Engineer: This site on bacterial L-2-keto-3-deoxyarabonate dehydratase mixes greasy leucines and prolines with charged and polar groups. How does a minibinder cover the former while satisfying the latter?

The target sequence: MSTQPGNKIQQKLIRGAVPVLCMPFEANGAVDVDSLLREIDFCVEAGSQAIAFGKGSESPELTDHERKTVWTAASRHLNGQLPLVVATAHPSHEGVIALTQLALDCGADCAMVDPDQKKGEELIRLFRELASRVDLSIMLQDAGGNAPVPIMLQAVRESPTINCMKIECPGTPNKMAEVINSLREIKMSDGVGRTVDILGGGNGNLLLEELDRGSVGTLPYPALIDAFRSVCDLYSSGNTGGAWECYLQQILPLSRLVASGGPMGGDIWMHKTIFERAGILRTNVCRRESQPQPAWVVEKVWAHLKVSDLLISKLLAGK

The starting binder: MLTKEEYRLWLIEQAEIDILYFFYVEKGWTHEEVMELVEKFGEYALSDEFLAEVDEAYEKYKKR

Here is the predicted structure of the unmutated complex.
């Protein structure tokens, strides 16, 4: 194995439509691996460009044993077809490192690390130690906006395994533009020779705005992933009008309905309910505290999906 | 129950998606016009004024 940054391991690109999977549970609350593998098959068929486990996957609600089980099963099932990204955030510094090592051992291609409340040198030290102790590509996740841009850039300079970022904090389009422009300057002035790709999140709600700032994709919910793929493809081909039309017709109406579920996790419940109805998940059981969406929201979601030309719509029609 | 920070992030997401839907879909604004509004909202969402409003709303949320 090479010890030089950038020469160690072929890095897999994380770009485009990268769904954050729902975590399936059985009626008794146990993890449902068979449903998870069906969900992965759906995401692959729909044109996902990588697969992710994150907060939308209820990752904080799993034990380490369960994480090992699902990450290993996902990696083996994918069998190198697509990159696998797994969230490895933990309250403690050593916990992040241990989970990231577990992710590597399970066959993940990238660990998504939210530094959370770590500030300044503590954040820098975490990513430096990850680079020295775990030979795994890192996606720096900025969910809360707590890391100033200069600190994020310093982390890139000092941690050669940071190969991408997921920026989904408040004010994302502006911060994303600042990060992207600053990374270009680092590459020119400081000799950081690698590309650090920037992706969005927030269920893909601001995808159009983010692409305009130079993002390369998004980590959204999985049910409409073929629509997200189409937006990315249309945009990258120069057909921005087509990308806008696809987003406005296929994505935004459902995103608005799902977002209306209130602060008690109704978005996760709704995503699982779509997959349960489609026969992908056996149940819509959530571990995270959740409230079902109101019946009128659910009916409007069905009406939208009924007329959509999406893979999920075809599965729902066969039901 | 959400923490205050989680509640704040949820409020921002709601406002952003409402802006996108209302102005794109109902009012037919151009992408450039909506982007300007999203940027202005992003600045407001980071302001002390918004944070004070979140504090008040969060206390009401906790009582529910």
């Amino acid at each position: 194995m090479s010890t030089q940054p950038g020469n160690k391991i072929q890095q897999k690109l994380i770009r485009g439509a990268v769904p954050v999977l729902c975590m399936p549970f059985e009626a008794n609350g146990a993890v449902d691996v068979d449903s998870l593998l069906r969900e992965i098959d759906f995401c692959v068929e729909a044109g996902s460009q990588a697969i992710a486990f994150g907060k939308g996957s209820e990752s904080p609600e799993l034990t380490d044993h369960e994480r090992k089980t699902v990450w290993t099963a996902a990696s083996r099932h994918l069998n190198g077809q697509l990159p696998l990204v797994v969230a490895t955030a933990h309250p403690s510094h050593e916990g992040v490192i241990a989970l990231t090592q577990l992710a590597l051992d399970c066959g993940a291609d990238c660990a998504m690390v939210d530094p959370d409340q770590k500030k300044g040198e503590e954040l820098i030290r975490l990513f430096r130690e990850l680079a020295s102790r775990v030979d795994l590509s890192i996606m720096l996740q900025d969910a809360g906006g707590n890391a100033p841009v200069p600190i994020m850039l310093q982390a890139v300079r000092e941690s050669p395994t940071i190969n991408c970022m997921k920026i989904e904090c408040p004010g994302t389009p502006n911060k994303m533009a600042e990060v992207i422009n600053s990374l270009r300057e680092i590459k020119m002035s400081d000799g950081v020779g690698r590309t650090v790709d920037i992706l969005g999140g927030g269920n893909g709600n601001l995808l159009l705005e983010e692409l305009d700032r130079g993002s390369v994709g998004t980590l959204p919910y999985p049910a409409l992933i073929d629509a997200f793929r189409s937006v990315c493809d249309l945009y990258s081909s120069g057909n921005t009008g087509g990308a806008w039309e696809c987003y406005l017709q296929q994505i935004l109406p459902l995103s608005r309905l799902v977002a209306s579920g209130g602060p008690m996790g109704g978005d996760i419940w709704m995503h699982k309910t779509i997959f349960e109805r489609a026969g992908i998940l056996r149940t819509n059981v959530c571990r995270r505290e959740s409230q079902p969406q109101p019946a009128w929201v659910v009916e409007k979601v069905w009406a939208h999906l009924k007329v959509s030309d999406l893979l999920i719509s075809k599965l729902l029609a066969g039901k | 129950m959400l923490t205050k920070e989680e509640y704040r992030l949820w409020l921002i997401e709601q406002a952003e998606i409402d802006i996108l839907y209302f102005f794109y879909v109902e009012k037919g604004w151009t992408h450039e016009e909506v982007m300007e509004l999203v940027e202005k909202f992003g600045e407001y969402a980071l302001s002390d004024e918004f944070l004070a409003e979140v504090d008040e709303a969060y206390e009401k949320y906790k009582k529910r």

Analyst: We can compare mutations in the binder, each set made on the best design so far, the baseline. Every structure and outcome here reflects a prediction model's view of the interface, with no laboratory measurement behind it.

Engineer: What about phenylalanine in place of Leu9, asparagine in place of His31 and lysine in place of Gly42?

Analyst: Leu9 rests on target Pro170, and Gly42 grazes target Gly171. His31 lies against the target's Leu208, Glu209 and Trp244 and hydrogen-bonds to its Asp212. The predicted loss is large. No reliable bound arrangement emerges, so crowding near Pro170 and lost histidine contacts are only guesses.

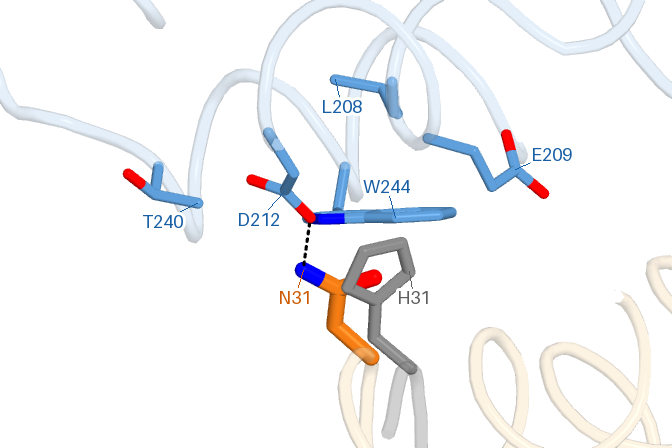
Asparagine in place of His31 near Glu209, Asp212 and Trp244, with the old side chain gray, the new orange and target residues blue. Each close-up shows one of several predicted models, with close polar atoms joined by dashes; the text counts only contacts that most of the models share.

Engineer: And tryptophan in place of His31, with phenylalanine in place of Met35?

Analyst: His31 has those same partners, while Met35 leans on target Glu209 and Arg213. The pair is expected to hurt. The binder's placement becomes uncertain; perhaps these larger rings are hard to accommodate together.

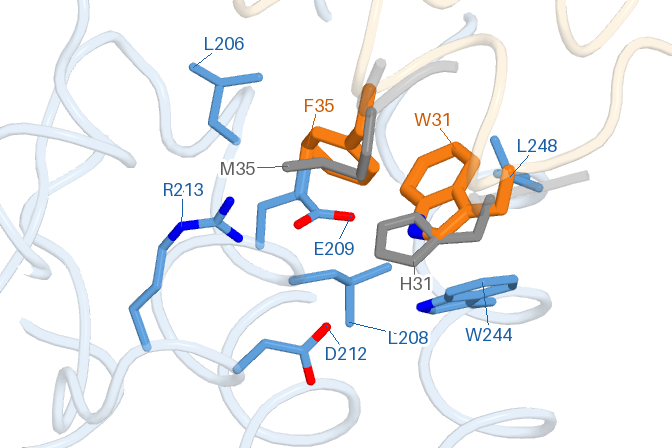
Tryptophan in place of His31 and phenylalanine in place of Met35, near target Glu209, Arg213 and Trp244.

Engineer: How about tyrosine in place of Glu16, lysine in place of Leu20 and phenylalanine in place of Val25?

Analyst: Glu16 skims target Leu206, Leu20 sits against target Asn205, Leu206 and Leu252, and Val25 just reaches Leu252. This design is predicted to bind better and becomes the baseline. Lys20 forms a salt bridge with target Glu209 and hydrogen-bonds to target Tyr247 and the Asn205 backbone. Tyr16 meets Leu206, while Phe25 covers target Leu248 and Leu252. Matching charge and burying greasy surface probably outweigh losses such as binder Tyr24's hydrogen bond to Glu209, though the credit cannot be divided.

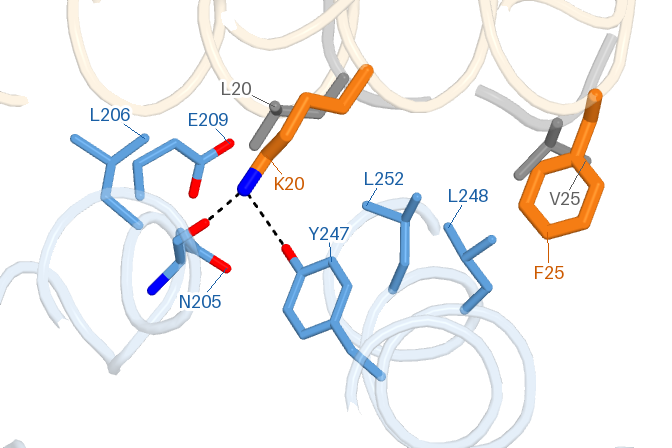
Lysine in place of Leu20 and phenylalanine in place of Val25, near target Asn205, Glu209, Leu248 and Leu252.

Engineer: What follows from aspartate in place of Glu13 and valine in place of Phe25?

Analyst: Glu13 hydrogen-bonds to target Asn203 and Asn205, and Phe25 covers the leucine pair. Together the mutations are predicted to be harmful. Asp13 only brushes target Gly202 and Asn205, and Val25 scarcely meets Leu252. Both side chains seem too short for their former partners.

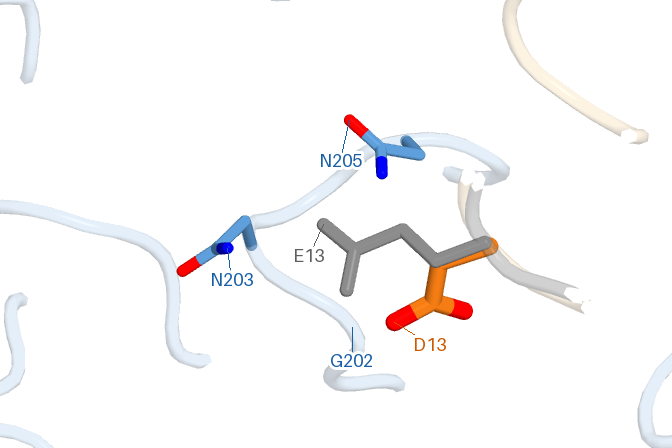
Aspartate in place of Glu13, near target Gly202, Asn203 and Asn205.

Engineer: Consider valine in place of Leu9 and glutamate in place of Tyr24.

Analyst: Leu9 contacts target Pro170, and Tyr24 lies on target Trp244 and Leu248. These mutations are predicted to diminish binding sharply. There is no trustworthy complex to inspect, but a carboxylate plausibly suits that nonpolar surface poorly, and valine has less reach than leucine.

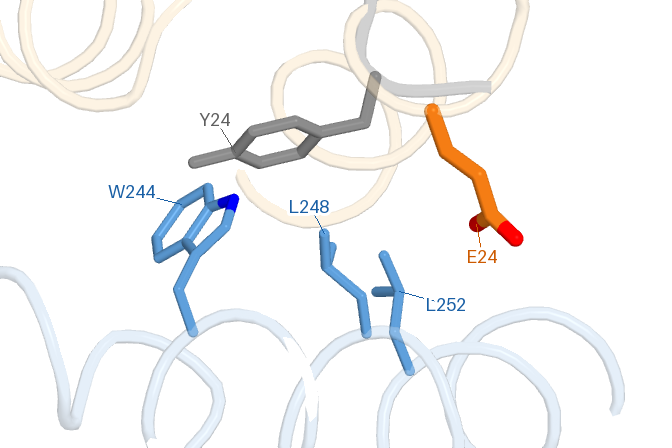
Glutamate in place of Tyr24, near target Trp244, Leu248 and Leu252.

Engineer: What about leucine in place of both Arg8 and Phe25?

Analyst: Arg8 touches target Pro170, while Phe25 spans target Leu248 and Leu252. The result is a predicted loss. Leu8 keeps the proline contact, but Leu25 reaches only Leu248, and binder Tyr7 leaves target Pro263. Greasiness alone may be insufficient at position 25 without the ring's breadth.

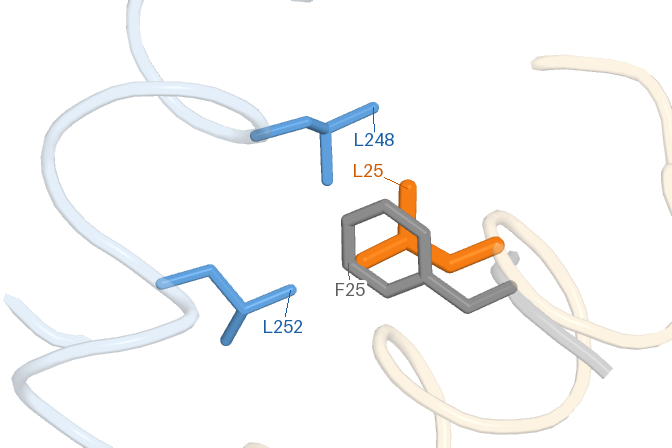
Leucine in place of Phe25, near target Leu248 and Leu252.

Engineer: Suppose leucine in place of Arg8 comes with tyrosine in place of Lys20.

Analyst: Arg8 sits by target Pro170. Lys20 bonds to the target's Asn205, Glu209 and Tyr247 and lies along its Leu252. This combination is predicted to bind far worse. Its docking is unresolved. Since the previous design also carries Leu8 and suffers less, suspicion falls on tyrosine, which is bulky and cannot form the salt bridge.

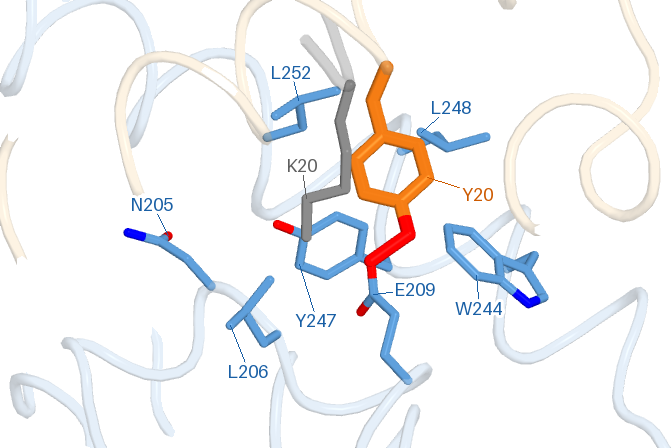
Tyrosine in place of Lys20, near target Asn205, Glu209 and Tyr247.

Engineer: And leucine in place of Lys20, with valine in place of Phe22?

Analyst: Lys20 holds that polar network, whereas Phe22 has no consistent target partner. The pair is expected to hurt badly. No dependable binding geometry appears. Restoring leucine removes the charge that complements target Glu209, although losing Phe22 could also disturb the binder's own fold.

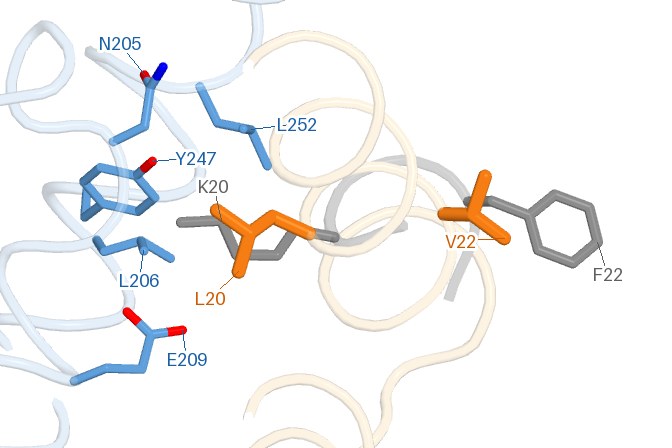
Leucine in place of Lys20 and valine in place of Phe22, with target Asn205, Glu209 and Tyr247.

Engineer: How do phenylalanine in place of Tyr7 and valine in place of Phe25 fare?

Analyst: Tyr7 rests against target Pro263, and Phe25 against target Leu248 and Leu252. This design is predicted to bind worse. Neither replacement keeps a regular contact, so the cost probably comes from loosening the hold on both patches.

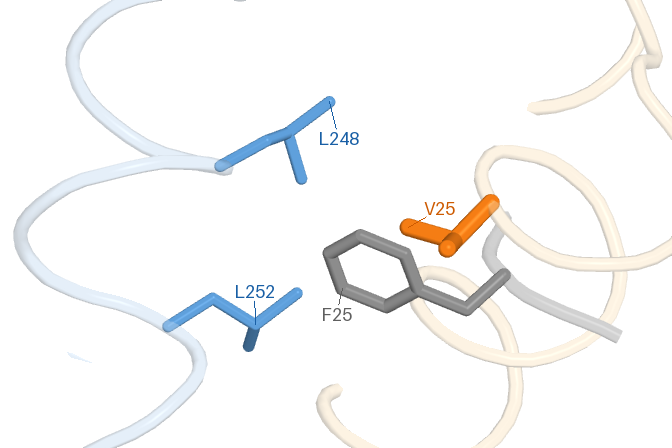
Valine in place of Phe25, beside target Leu248 and Leu252.

Engineer: What happens with isoleucine in place of Met1 and arginine in place of Lys20?

Analyst: Met1's backbone hydrogen-bonds to target Glu289, and Lys20 links target Asn205, Glu209 and Tyr247. A steep predicted loss follows. Ile1 hardly touches Glu289. Arg20 keeps the salt bridge and the Asn205 bond, but trades target Tyr247 and Leu252 for Leu206. Shape may therefore matter as well as charge, though the mutation at position 1 could contribute.

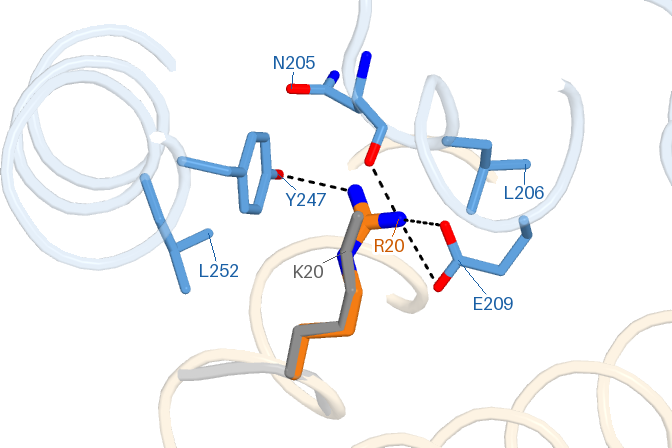
Arginine in place of Lys20, near target Asn205, Leu206, Glu209 and Tyr247.

Engineer: Take valine in place of Phe25, serine in place of Thr30 and glutamine in place of Arg64.

Analyst: Phe25 covers the target leucines, Thr30 has no lasting target contact, and Arg64 grazes target Pro263. The set is predicted to be harmful. None of the new residues engages the target consistently. As the other positions offer little contact to lose, the missing ring is the likeliest cause.

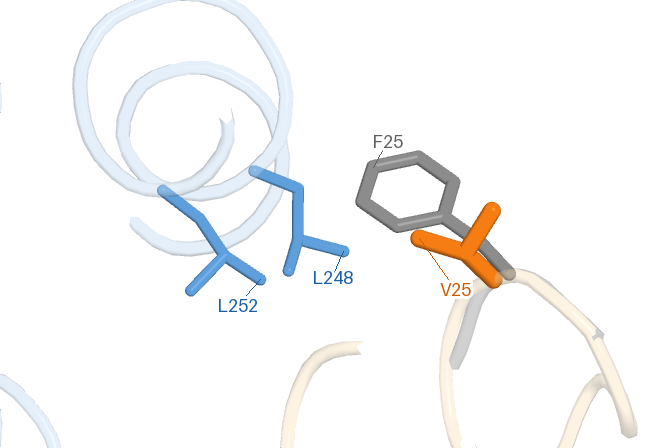
Valine in place of Phe25, with target Leu248 and Leu252.

Engineer: What about asparagine in place of Tyr16 and tryptophan in place of His31?

Analyst: Tyr16 touches target Leu206, and in this baseline His31 lies only against target Trp244. The pair is predicted to boost binding, and both mutations carry forward. Asn16 still meets Leu206, while Trp31 spreads across target Thr240, Gly241 and Trp244. Elsewhere, binder Trp10 gains a hydrogen bond to the target Ala259 backbone, though Lys20 loses its bond to Tyr247. The broader ring may help, but tryptophan's earlier showing alongside Phe35 suggests that context matters.

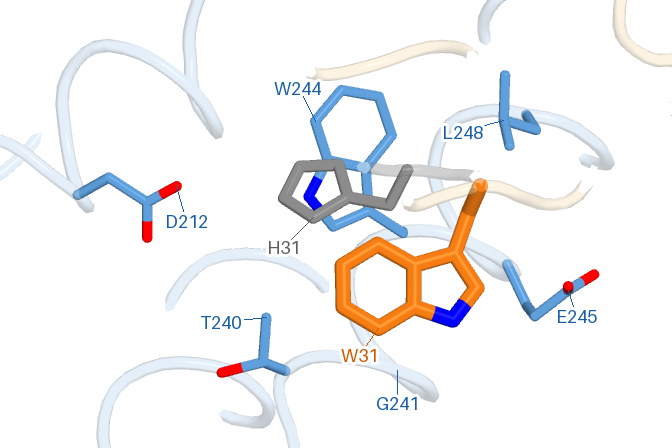
Tryptophan in place of His31, near target Thr240, Gly241 and Trp244.

Engineer: And aspartate in place of both Trp31 and Glu39?

Analyst: Trp31 covers that patch. Glu39 forms a salt bridge with target Arg213 but sits near the like-charged target Asp212. The mutations are predicted to be harmless, with no clear gain, so the baseline stays. Asp31 touches only Trp244, while Asp39 keeps the bridge without the close approach to Asp212. Reduced repulsion might offset lost packing, or the large ring may simply be dispensable.

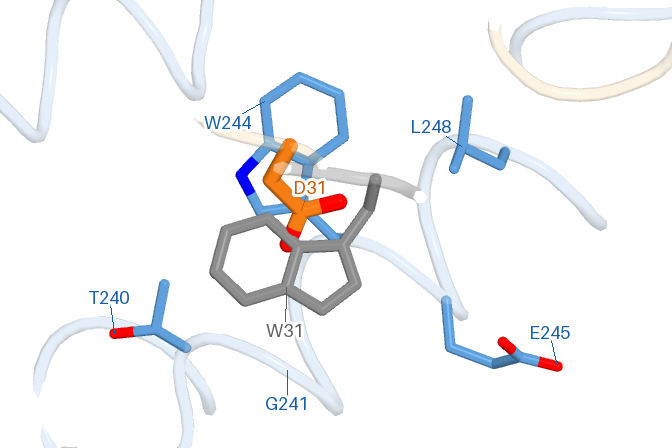
Aspartate in place of Trp31, near target Thr240, Gly241 and Trp244.

Engineer: How about glycine in place of Leu2 and phenylalanine in place of Arg8?

Analyst: Leu2 leans on target Pro263, and Arg8 on target Pro170. The design is predicted to bind much worse. Phe8 retains its proline, but Gly2 merely skims target Met264. Hydrogen bonds also vanish from binder Glu13 to target Asn203 and from binder Tyr61 to the Pro263 backbone. Removing the leucine side chain plausibly loosens this end of the interface.

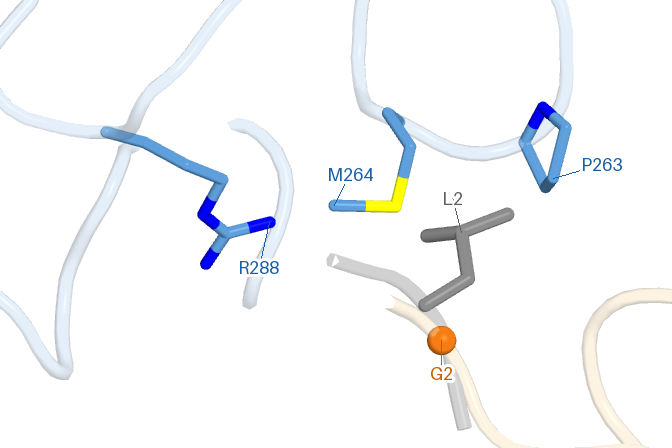
Glycine in place of Leu2, near target Pro263 and Met264.

Engineer: What do alanine in place of Phe25 and leucine in place of Val38 do?

Analyst: Phe25 now contacts target Leu248 and Pro253, and Val38 contacts target Glu209. They are predicted to be very harmful. The binder has no convincing position on the target. Alanine presumably leaves the nonpolar patch uncovered, and leucine may add crowding near Glu209.

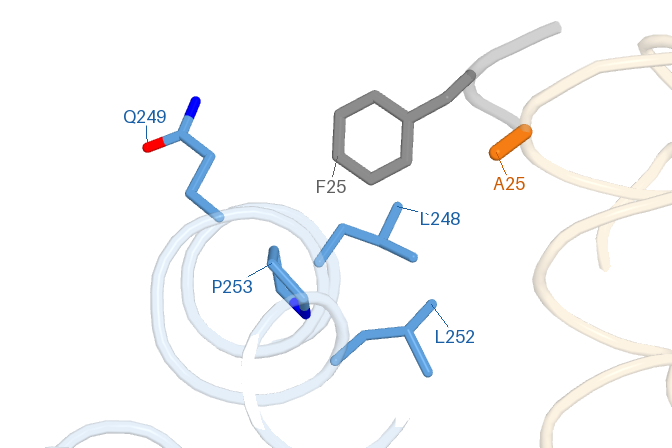
Alanine in place of Phe25, near target Leu248, Leu252 and Pro253.

Engineer: And glutamine in place of Ile17, with aspartate in place of Glu39?

Analyst: Ile17 nestles among the target's Asn205, Leu252, Ser255 and Arg256. Glu39 pairs with target Arg213, close to Asp212. These mutations are expected to help, and both are kept. Gln17 preserves most of the packing and hydrogen-bonds to Ser255, while binder Gln14 gains a bond to the Arg256 backbone. Asp39 again keeps its bridge while avoiding Asp212. An amide seems suited to this partly polar pocket, but neither mutation is seen alone.

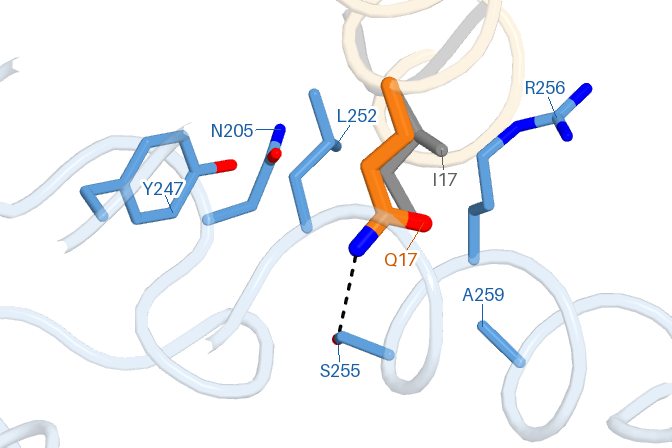
Glutamine in place of Ile17, near target Asn205, Leu252, Ser255 and Arg256.

Engineer: Which design comes out best overall?

Analyst: That one, predicted to bind far better than the start, with a confidently modelled interface. It carries Asn16, Gln17, Lys20, Phe25, Trp31 and Asp39.

Its sequence: MLTKEEYRLWLIEQANQDIKYFFYFEKGWTWEEVMELVDKFGEYALSDEFLAEVDEAYEKYKKR

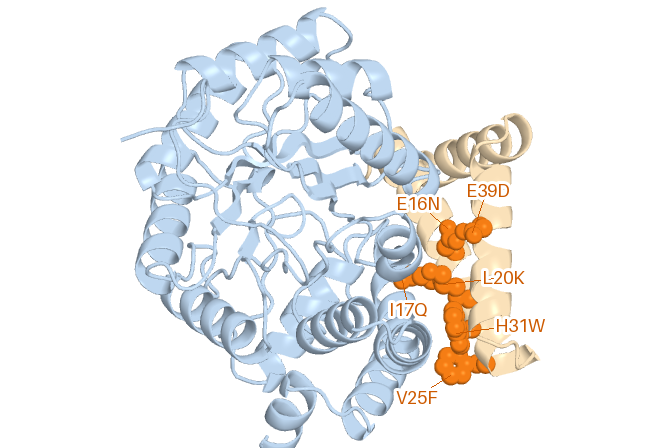
The whole final complex, with the target pale blue, the binder pale orange and side chains that differ from the start as orange spheres.

Engineer: So what does this target want from a binder?

Analyst: The predictions favor a first helix that matches polar and greasy patches in turn. That means lysine at 20 for target Glu209 and the Asn205 backbone, glutamine at 17 for target Ser255, and aromatic rings at 24 and 25 over target Leu248 and its neighbors. Binder Leu2, Tyr7 and Trp10 cover target Pro263, and Leu9 covers target Pro170. Acids at 18 and 39 meet target Arg256 and Arg213. Position 31 accepts tryptophan but appears less demanding.

Because the mutations come in groups, the cautions are inferences. The predictions disfavor replacing Lys20, even with arginine, shrinking Phe25, shortening Glu13, putting an acid at 24, and stripping away the side chains that cover the target's prolines.